# A helical minibinder against a shikimate dehydrogenase domain protein

The binder covered a largely hydrophobic surface, formed by helices and the strands beside them and bordered by charged side chains. The target was a shikimate dehydrogenase substrate binding N-terminal domain-containing protein from Campylobacterales, and the binder had 67 residues in three helices. All structures and outcomes here were predicted by a model, and none was measured.

Target sequence: MRRMQRPVQLGRRGKNLPPLPARRRRSDGIMGVEFMMNNDNSITVETLLYGYIAENAHSSRFSAVSNKLFKESGVNAMIIPMNIRPDDVAFTISQMRSSKLSGAVIANEYQEEAYTLLDGATDAAKVQGYCDLIRIEEGKLIGDLITPSALERYADAFDEDVALMAATRYFYDLITEEKRQ

Starting binder: MIEVILASLKFFINLFDNFGGVPEELIEKFIEIVLEVTRKTSDPREILAKIKEKLFELIKEYFKKKQ

Predicted complex (target, then binder):
Amino acid sequence: MRRMQRPVQLGRRGKNLPPLPARRRRSDGIMGVEFMMNNDNSITVETLLYGYIAENAHSSRFSAVSNKLFKESGVNAMIIPMNIRPDDVAFTISQMRSSKLSGAVIANEYQEEAYTLLDGATDAAKVQGYCDLIRIEEGKLIGDLITPSALERYADAFDEDVALMAATRYFYDLITEEKRQ
Amino acid sequence: MIEVILASLKFFINLFDNFGGVPEELIEKFIEIVLEVTRKTSDPREILAKIKEKLFELIKEYFKKKQ
């Protein structure tokens, strides 16, 4: 209900306040995801369900492209974008334990808080102190870091091709080193 | 396979967040890379390694052109 009609005549409409996120949007929540599952004929009991938890999950192509790739590669999985306000992150993540989700991908802005809510974590997430994936295993939240966080932060902070290629090589080495184990 | 797709795509999209978002042309090439690699093998570690190699070259060429 964002179109509050508050025509401020003095040209200051929001002075006050941030109206808005506060006023309007509810977080999408686990129950909403499960309702969509039950009303989608392409979802079966074997479909692995993931959430994408972000403040503005629908503004990213992440979920749409992921679902296109799952469908076209024959992977019976679906990821559902979940717009979650900062105040609702802890509740949403805690509700995952009793949900039908197999896990969730956590957007950058929430990864530190998500880590604090885990029942366990892989060494990759423990080393960094944040996670970008939560798996739900026997009712427990197990966090992981499936994308090299150093590479993401480096790409965010610097634009130089040489530095980016070095960071990309670092990511490649992490993957091949894990494969050697 | 699911986590390979999620990890690769999240990295790819996040990389371009500071450059005005991922160009549609690169998203289509990313999709082609994933589909081609996954058709050729079902070993998740081999799939991940091949996707990362091809994605590395795609990213390298994109930023080389931006210089």

Names such as F62 refer to target residues, while binder residues are given by position. Each candidate was made from, and compared with, the parent sequence, meaning the best design up to that point.

## The L69 patch and the F62 face

The first candidate combined F to Q at position 19, L to E at position 35 and F to Y at position 63. The loop phenylalanine had rested on D159, the helix 2 leucine on L69, E72 and S73, and the helix 3 phenylalanine on L164. Predicted affinity was lower, and the model could not place the binder reliably. All three substitutions added polarity, and a glutamate near E72 may have been repelled, but their effects could not be separated.

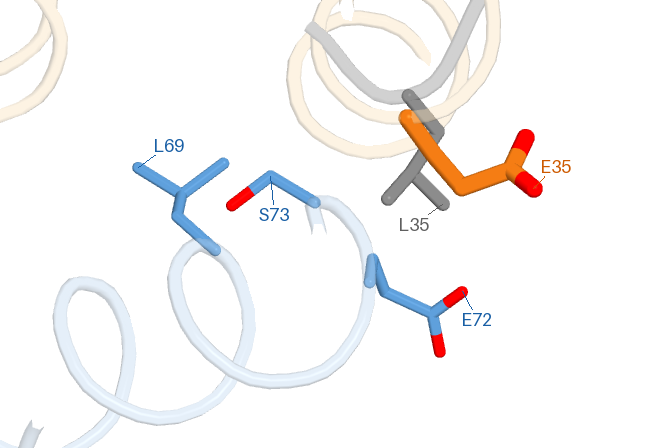
L to E at position 35 beside L69, E72 and S73, with the old side chain in gray, the new one in orange and target residues in blue. Here and below, any dashes link polar atoms that lie close in one sampled model; the text goes by what most predictions agree on, which may be fewer bonds.

Next came E to L at position 3, I to E at position 13 and R to K at position 45. The glutamate had touched L133 and formed a salt bridge with R135, the isoleucine had lain against F62, and the arginine had only grazed E178 and K179. The set was predicted to be deleterious, with no dependable binding mode. Putting a charge against the F62 ring was one plausible cost.

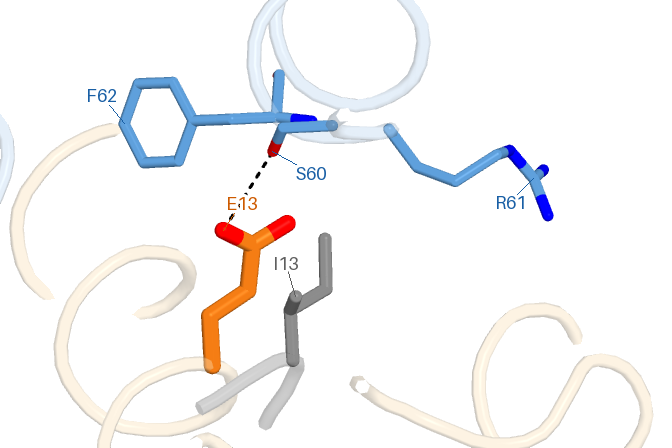
I to E at position 13, with S60, R61 and F62.

Another candidate carried L to P at position 6, K to I at position 52 and K to A at position 60. The leucine had nestled among F62, F70 and V105, and lysine 52 had leaned on F171 and I175, while lysine 60 had no lasting contact. By the model, it was less likely to bind, and its placement was uncertain. Proline lacks the backbone hydrogen a helix needs, so it may have distorted helix 1.

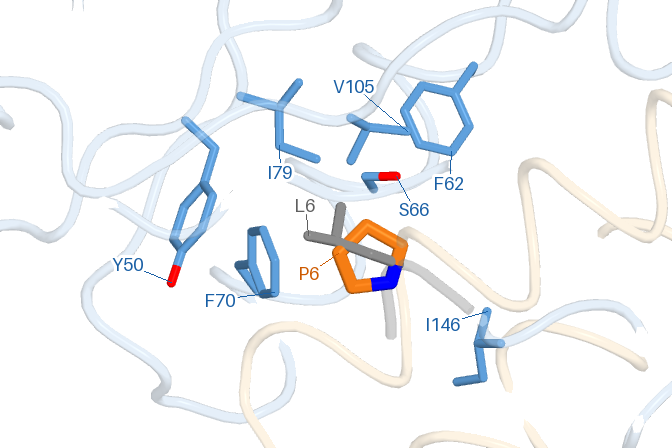
L to P at position 6, with surrounding residues including F62, F70 and V105.

L to V at position 35 was tried alone, shortening the side chain that met L69, E72 and S73. It was predicted to be neutral, and the parent sequence stayed. The binder shifted, and valine reached only E72, suggesting that leucine's full length was dispensable.

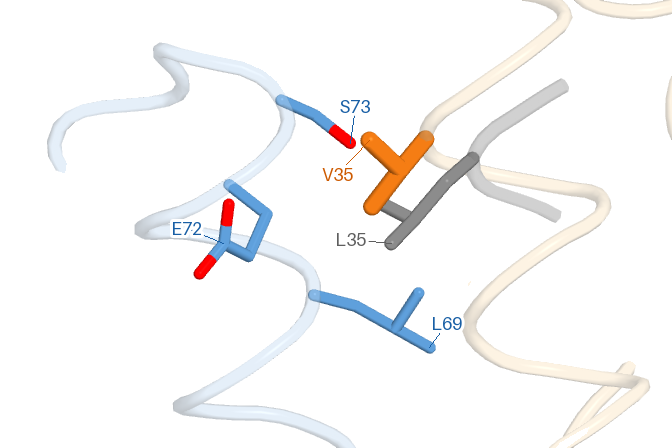
L to V at position 35, with L69, E72 and S73.

## The N-terminal helix

Helix 1 then received I to V at position 2, E to R at position 3 and N to D at position 14. The isoleucine had contacted L48, Y50, F70, V75 and A77, the glutamate had paired with R135, and the asparagine had hydrogen-bonded to N108. Predicted affinity was much higher, and this candidate became the parent sequence.

Arginine 3 formed salt bridges with D144 and E178 and lay against I146, despite the like charge of nearby R135. Valine 2 kept only Y50 and F70, and aspartate 14 merely brushed N108, T147 and L151. Elsewhere, alanine 7 gained contact with L174 and a backbone hydrogen bond to Y170, phenylalanine 11 reached F171, and lysine 10 lost its hydrogen bond to N108. The new charge pairs may have drawn helix 1 toward the target's C-terminal helix, although no substitution was tested alone in this step.

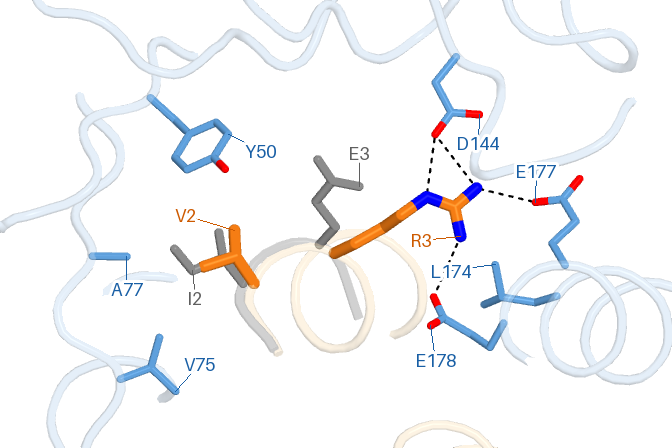
I to V at position 2 and E to R at position 3, with residues including Y50, V75, D144 and E178.

## Helix 1 and its flanking helices

The following candidate had F to L at position 19, L to Y at position 35 and K to F at position 60. In the new parent sequence, these sites touched F158, the L69/E72/S73 patch and L164, respectively. The combination was expected to reduce affinity sharply and gave no trustworthy complex. Tyrosine may have been too bulky for a site that had tolerated a smaller residue.

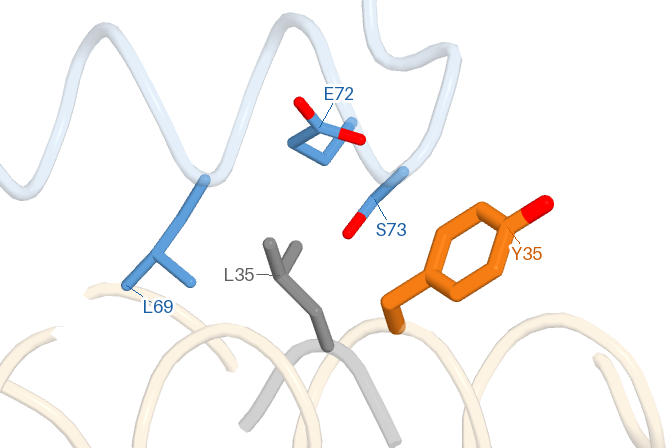
L to Y at position 35, with L69, E72 and S73.

I to V at position 5, S to P at position 8 and D to Q at position 14 were made together. The isoleucine had sat on L69 and F70, the serine had skimmed Y170 and F171, and the aspartate had lightly touched N108, T147 and L151. Predicted affinity was far lower, with no settled placement. A proline within the main binding helix was the likeliest cause.

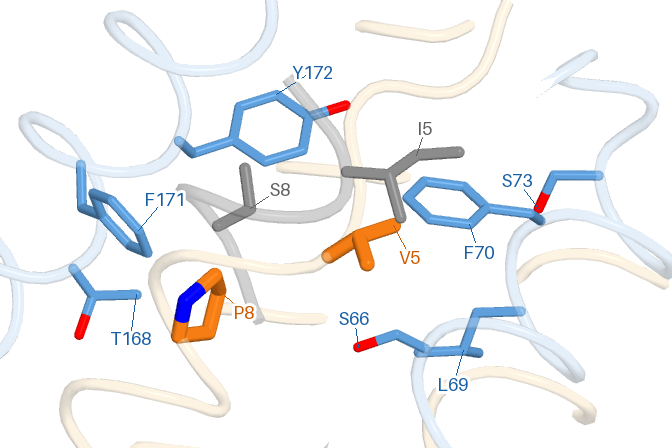
I to V at position 5 and S to P at position 8, with residues including L69, F70 and F171.

The next substitutions were I to M at position 5, T to S at position 38 and I to L at position 59. They replaced residues that lay on L69 and F70, just reached S73, and lay on A163 and L164, respectively. They were predicted to be strongly deleterious, and the model found no convincing fit. The contacts did not explain so large a loss from such conservative changes.

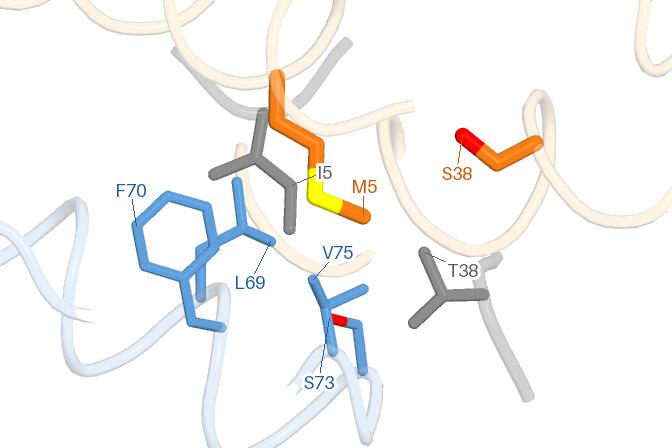
I to M at position 5 and T to S at position 38, with L69, F70, S73 and V75.

I to K at position 13, where the parent sequence touched F62, was joined by L to E at position 35, on the L69 patch, and I to L at position 59, beside A163 and L164. The model rated this candidate much less likely to bind and left its position unresolved. Two hydrophobic contact residues had become charged, which probably made them costly to bury.

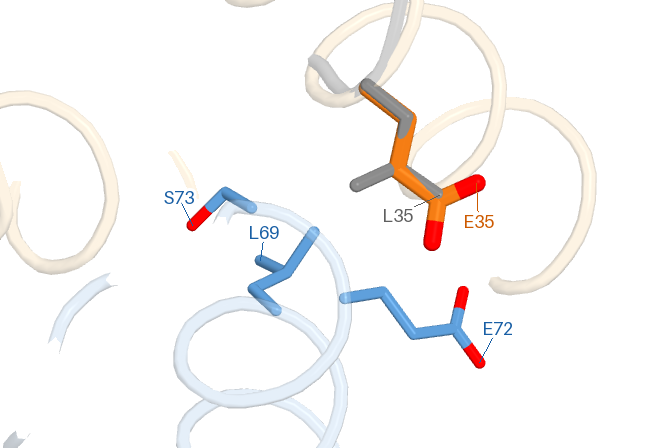
L to E at position 35 near L69, E72 and S73, with the variant laid onto the earlier design's pose.

A further candidate combined I to L at position 5, S to E at position 8 and K to D at position 10. The isoleucine had met L69 and F70, the serine had grazed Y170 and F171, and the lysine had stretched along F62, V105, D132 and T147. Predicted affinity fell steeply, and no reliable complex emerged. Aspartate may have both lost the lysine's long nonpolar stem and repelled D132.

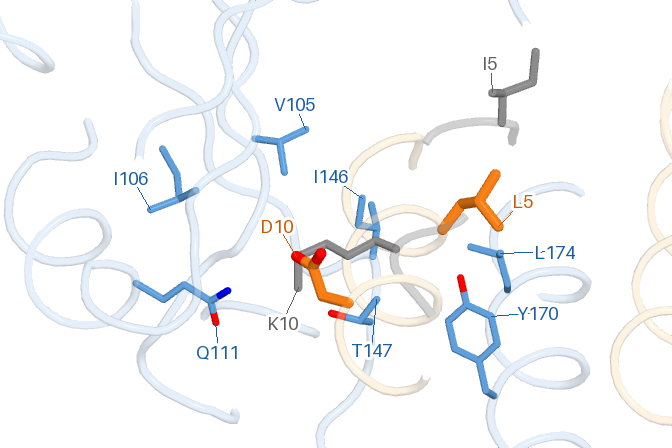
K to D at position 10 and I to L at position 5, overlaid on the earlier design's pose, with residues including V105, I146 and T147.

Then came L to M at position 6, L to E at position 9 and K to R at position 52. Leucine 6 had touched F62 and F70, leucine 9 had covered F62, V65 and S66, and the lysine had rested on F171. These were expected to reduce affinity greatly, and the binding mode was uncertain. A carboxylate on the hydrophobic F62 face seemed the most probable liability.

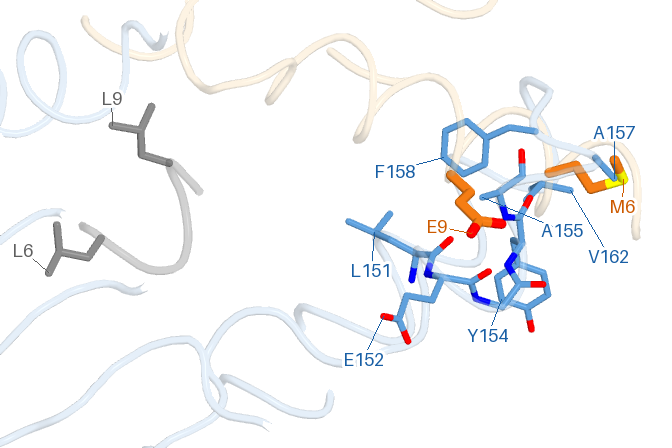
L to M at position 6 and L to E at position 9, overlaid on the earlier design's pose, with residues including L151, Y154 and F158.

## The charged rim and F62

R to S at position 3 was tested alone, replacing the side chain that paired with D144 and E178 and lay on I146 near R135. It was predicted to be strongly deleterious, and the binder no longer docked convincingly. This isolated the arginine as important in this parent sequence, presumably because serine had neither its charge nor its reach.

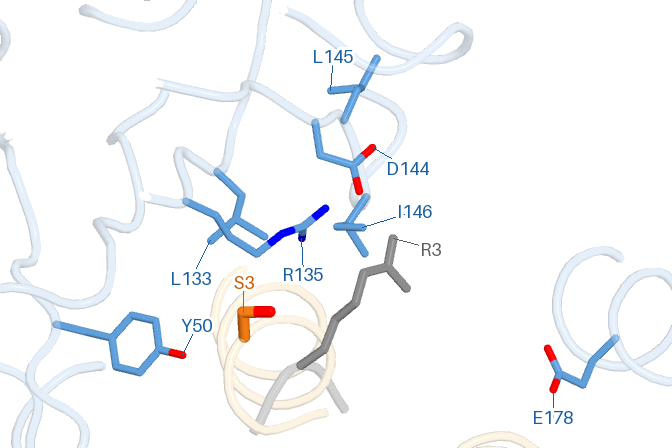
R to S at position 3, with residues including R135, D144, I146 and E178.

I to L at position 13 changed only the branching of a side chain that touched F62. Predicted affinity was higher, and the substitution entered the parent sequence. Leucine also touched F62, so the contacts did not account for the gain. It may have fitted the ring better or helped through its greater helix propensity.

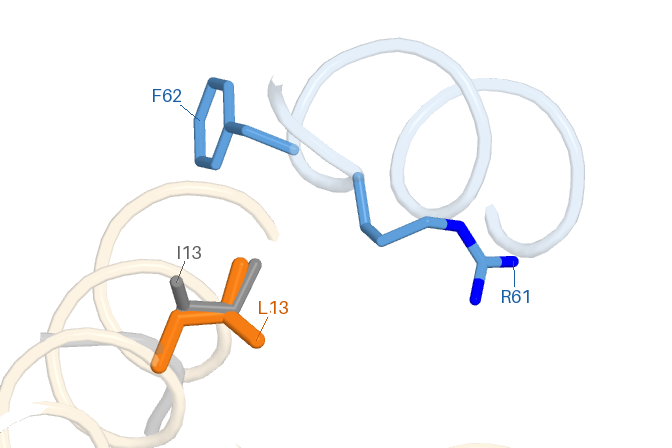
I to L at position 13, with R61 and F62.

## The F158 to I175 stretch and the F70 pocket

One candidate had A to I at position 7, F to I at position 11 and L to I at position 15. The alanine had sat against I146 and L174, with a backbone hydrogen bond to Y170. The phenylalanine had spanned T147, L151, A166, A167, Y170 and F171, and the leucine had met F158 and A163. By the model, binding was far less likely, with no clear placement. Isoleucine may have crowded position 7 while underfilling the aromatic site at position 11.

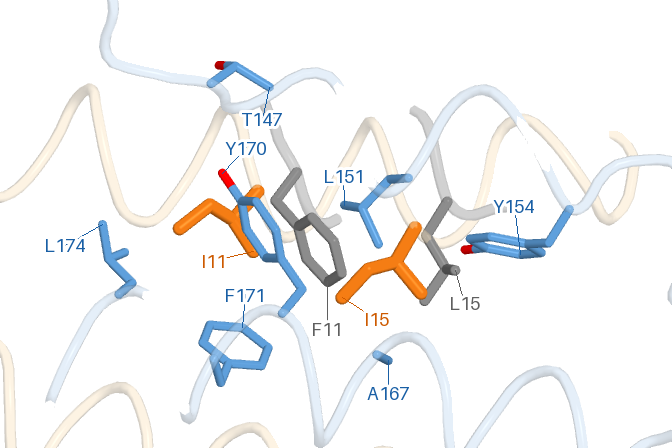
F to I at position 11 and L to I at position 15, with residues including T147, L151, Y170 and F171.

L to I at position 6, F to L at position 19 and K to L at position 52 altered residues that had contacted F62 and F70, F158, and F171, respectively. Predicted affinity was much lower, and the binder shifted. Isoleucine 6 exchanged F70 for I79, V105 and I146, leucine 19 held no stable contact, and leucine 52 moved to A150 and Y154.

Lysine 10 regained its hydrogen bond to N108, and phenylalanine 30 reached L69. However, arginine 3 lost I146 and a salt bridge with E177, and alanine 7 lost its bond to Y170. The new contacts apparently did not compensate for the disturbed seating of helix 1.

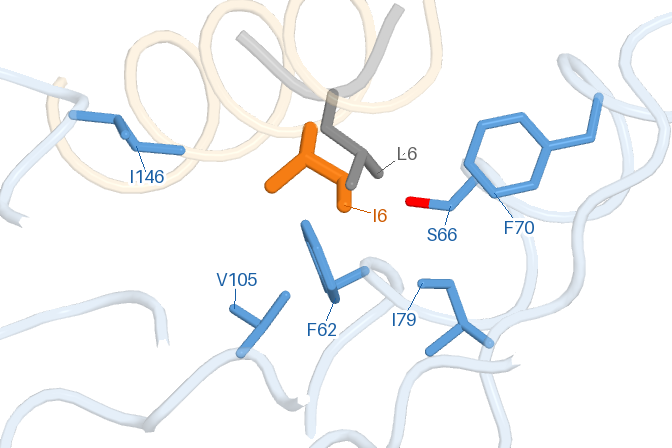
L to I at position 6, with residues including F62, F70, I79 and V105.

V to I at position 2, F to K at position 19 and A to E at position 49 were also combined. The valine had touched Y50 and F70, the phenylalanine had rested on F158, and the alanine had scarcely reached I175. The set was predicted to be beneficial and was carried forward.

Isoleucine 2 recovered L48, V75 and A77, glutamate 49 lay against I175, and lysine 19 made no persistent contact. Leucine 6 gained I79, and phenylalanines 16 and 63 reached F158, while phenylalanine 11 lost L151 and asparagine 18 lost F158. Fuller packing at position 2 was a plausible contributor, but it was not isolated.

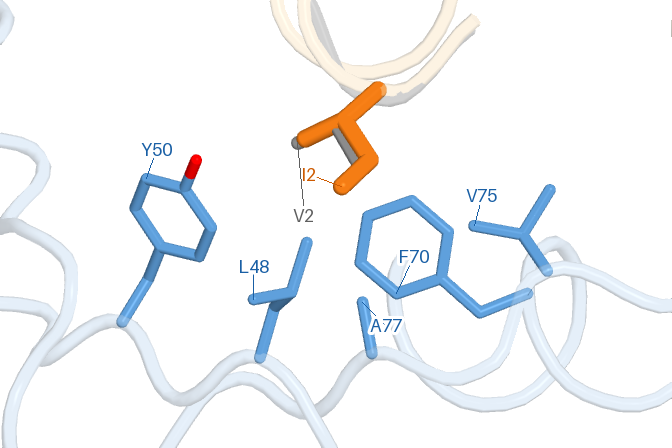
V to I at position 2, with L48, Y50, F70, V75 and A77.

## The resulting complex

That last candidate was the best overall, with a confidently modelled interface and much higher predicted affinity than the start. It retained E to R at position 3, I to L at position 13, N to D at position 14, F to K at position 19 and A to E at position 49.

Final binder: MIRVILASLKFFLDLFDNKGGVPEELIEKFIEIVLEVTRKTSDPREILEKIKEKLFELIKEYFKKKQ

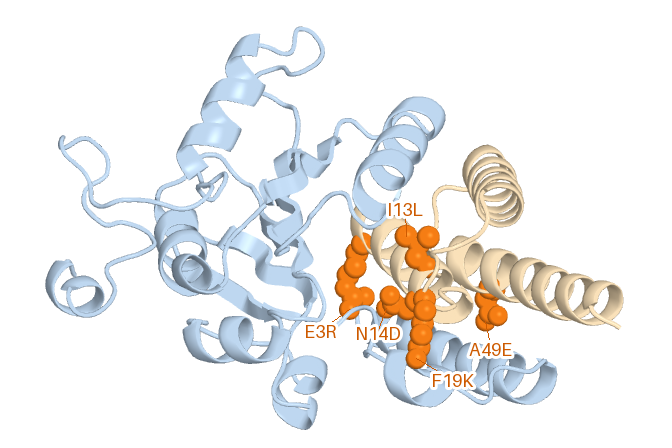
The whole final complex, with the target in pale blue, the binder in pale orange and side chains that differ from the start as orange spheres.

## What this target wants

The predictions favored an unbroken helix 1 with aliphatic side chains at positions 2, 5, 6, 9 and 13, facing the surface around F62, L69 and F70. The clearest evidence, from single substitutions, supported leucine at position 13 and arginine at position 3, where it reached D144, E177 and E178.

The best design also kept a small residue at position 7, lysine at position 10 near D132, and an aromatic ring at position 11 against Y170 and F171. Helix 2 covered L69, with leucine or valine tolerated at position 35, while hydrophobic positions 48, 55, 56, 59 and 63 on helix 3 lined the stretch from F158 to I175. Position 19 did not need to stay aromatic.

The predictions argued against proline in helix 1, charges at positions 9, 13 and 35, an acid at position 10, and isoleucines replacing positions 7, 11 and 15 together. These warnings all came from combined substitutions, so the blame on any one residue remained an inference.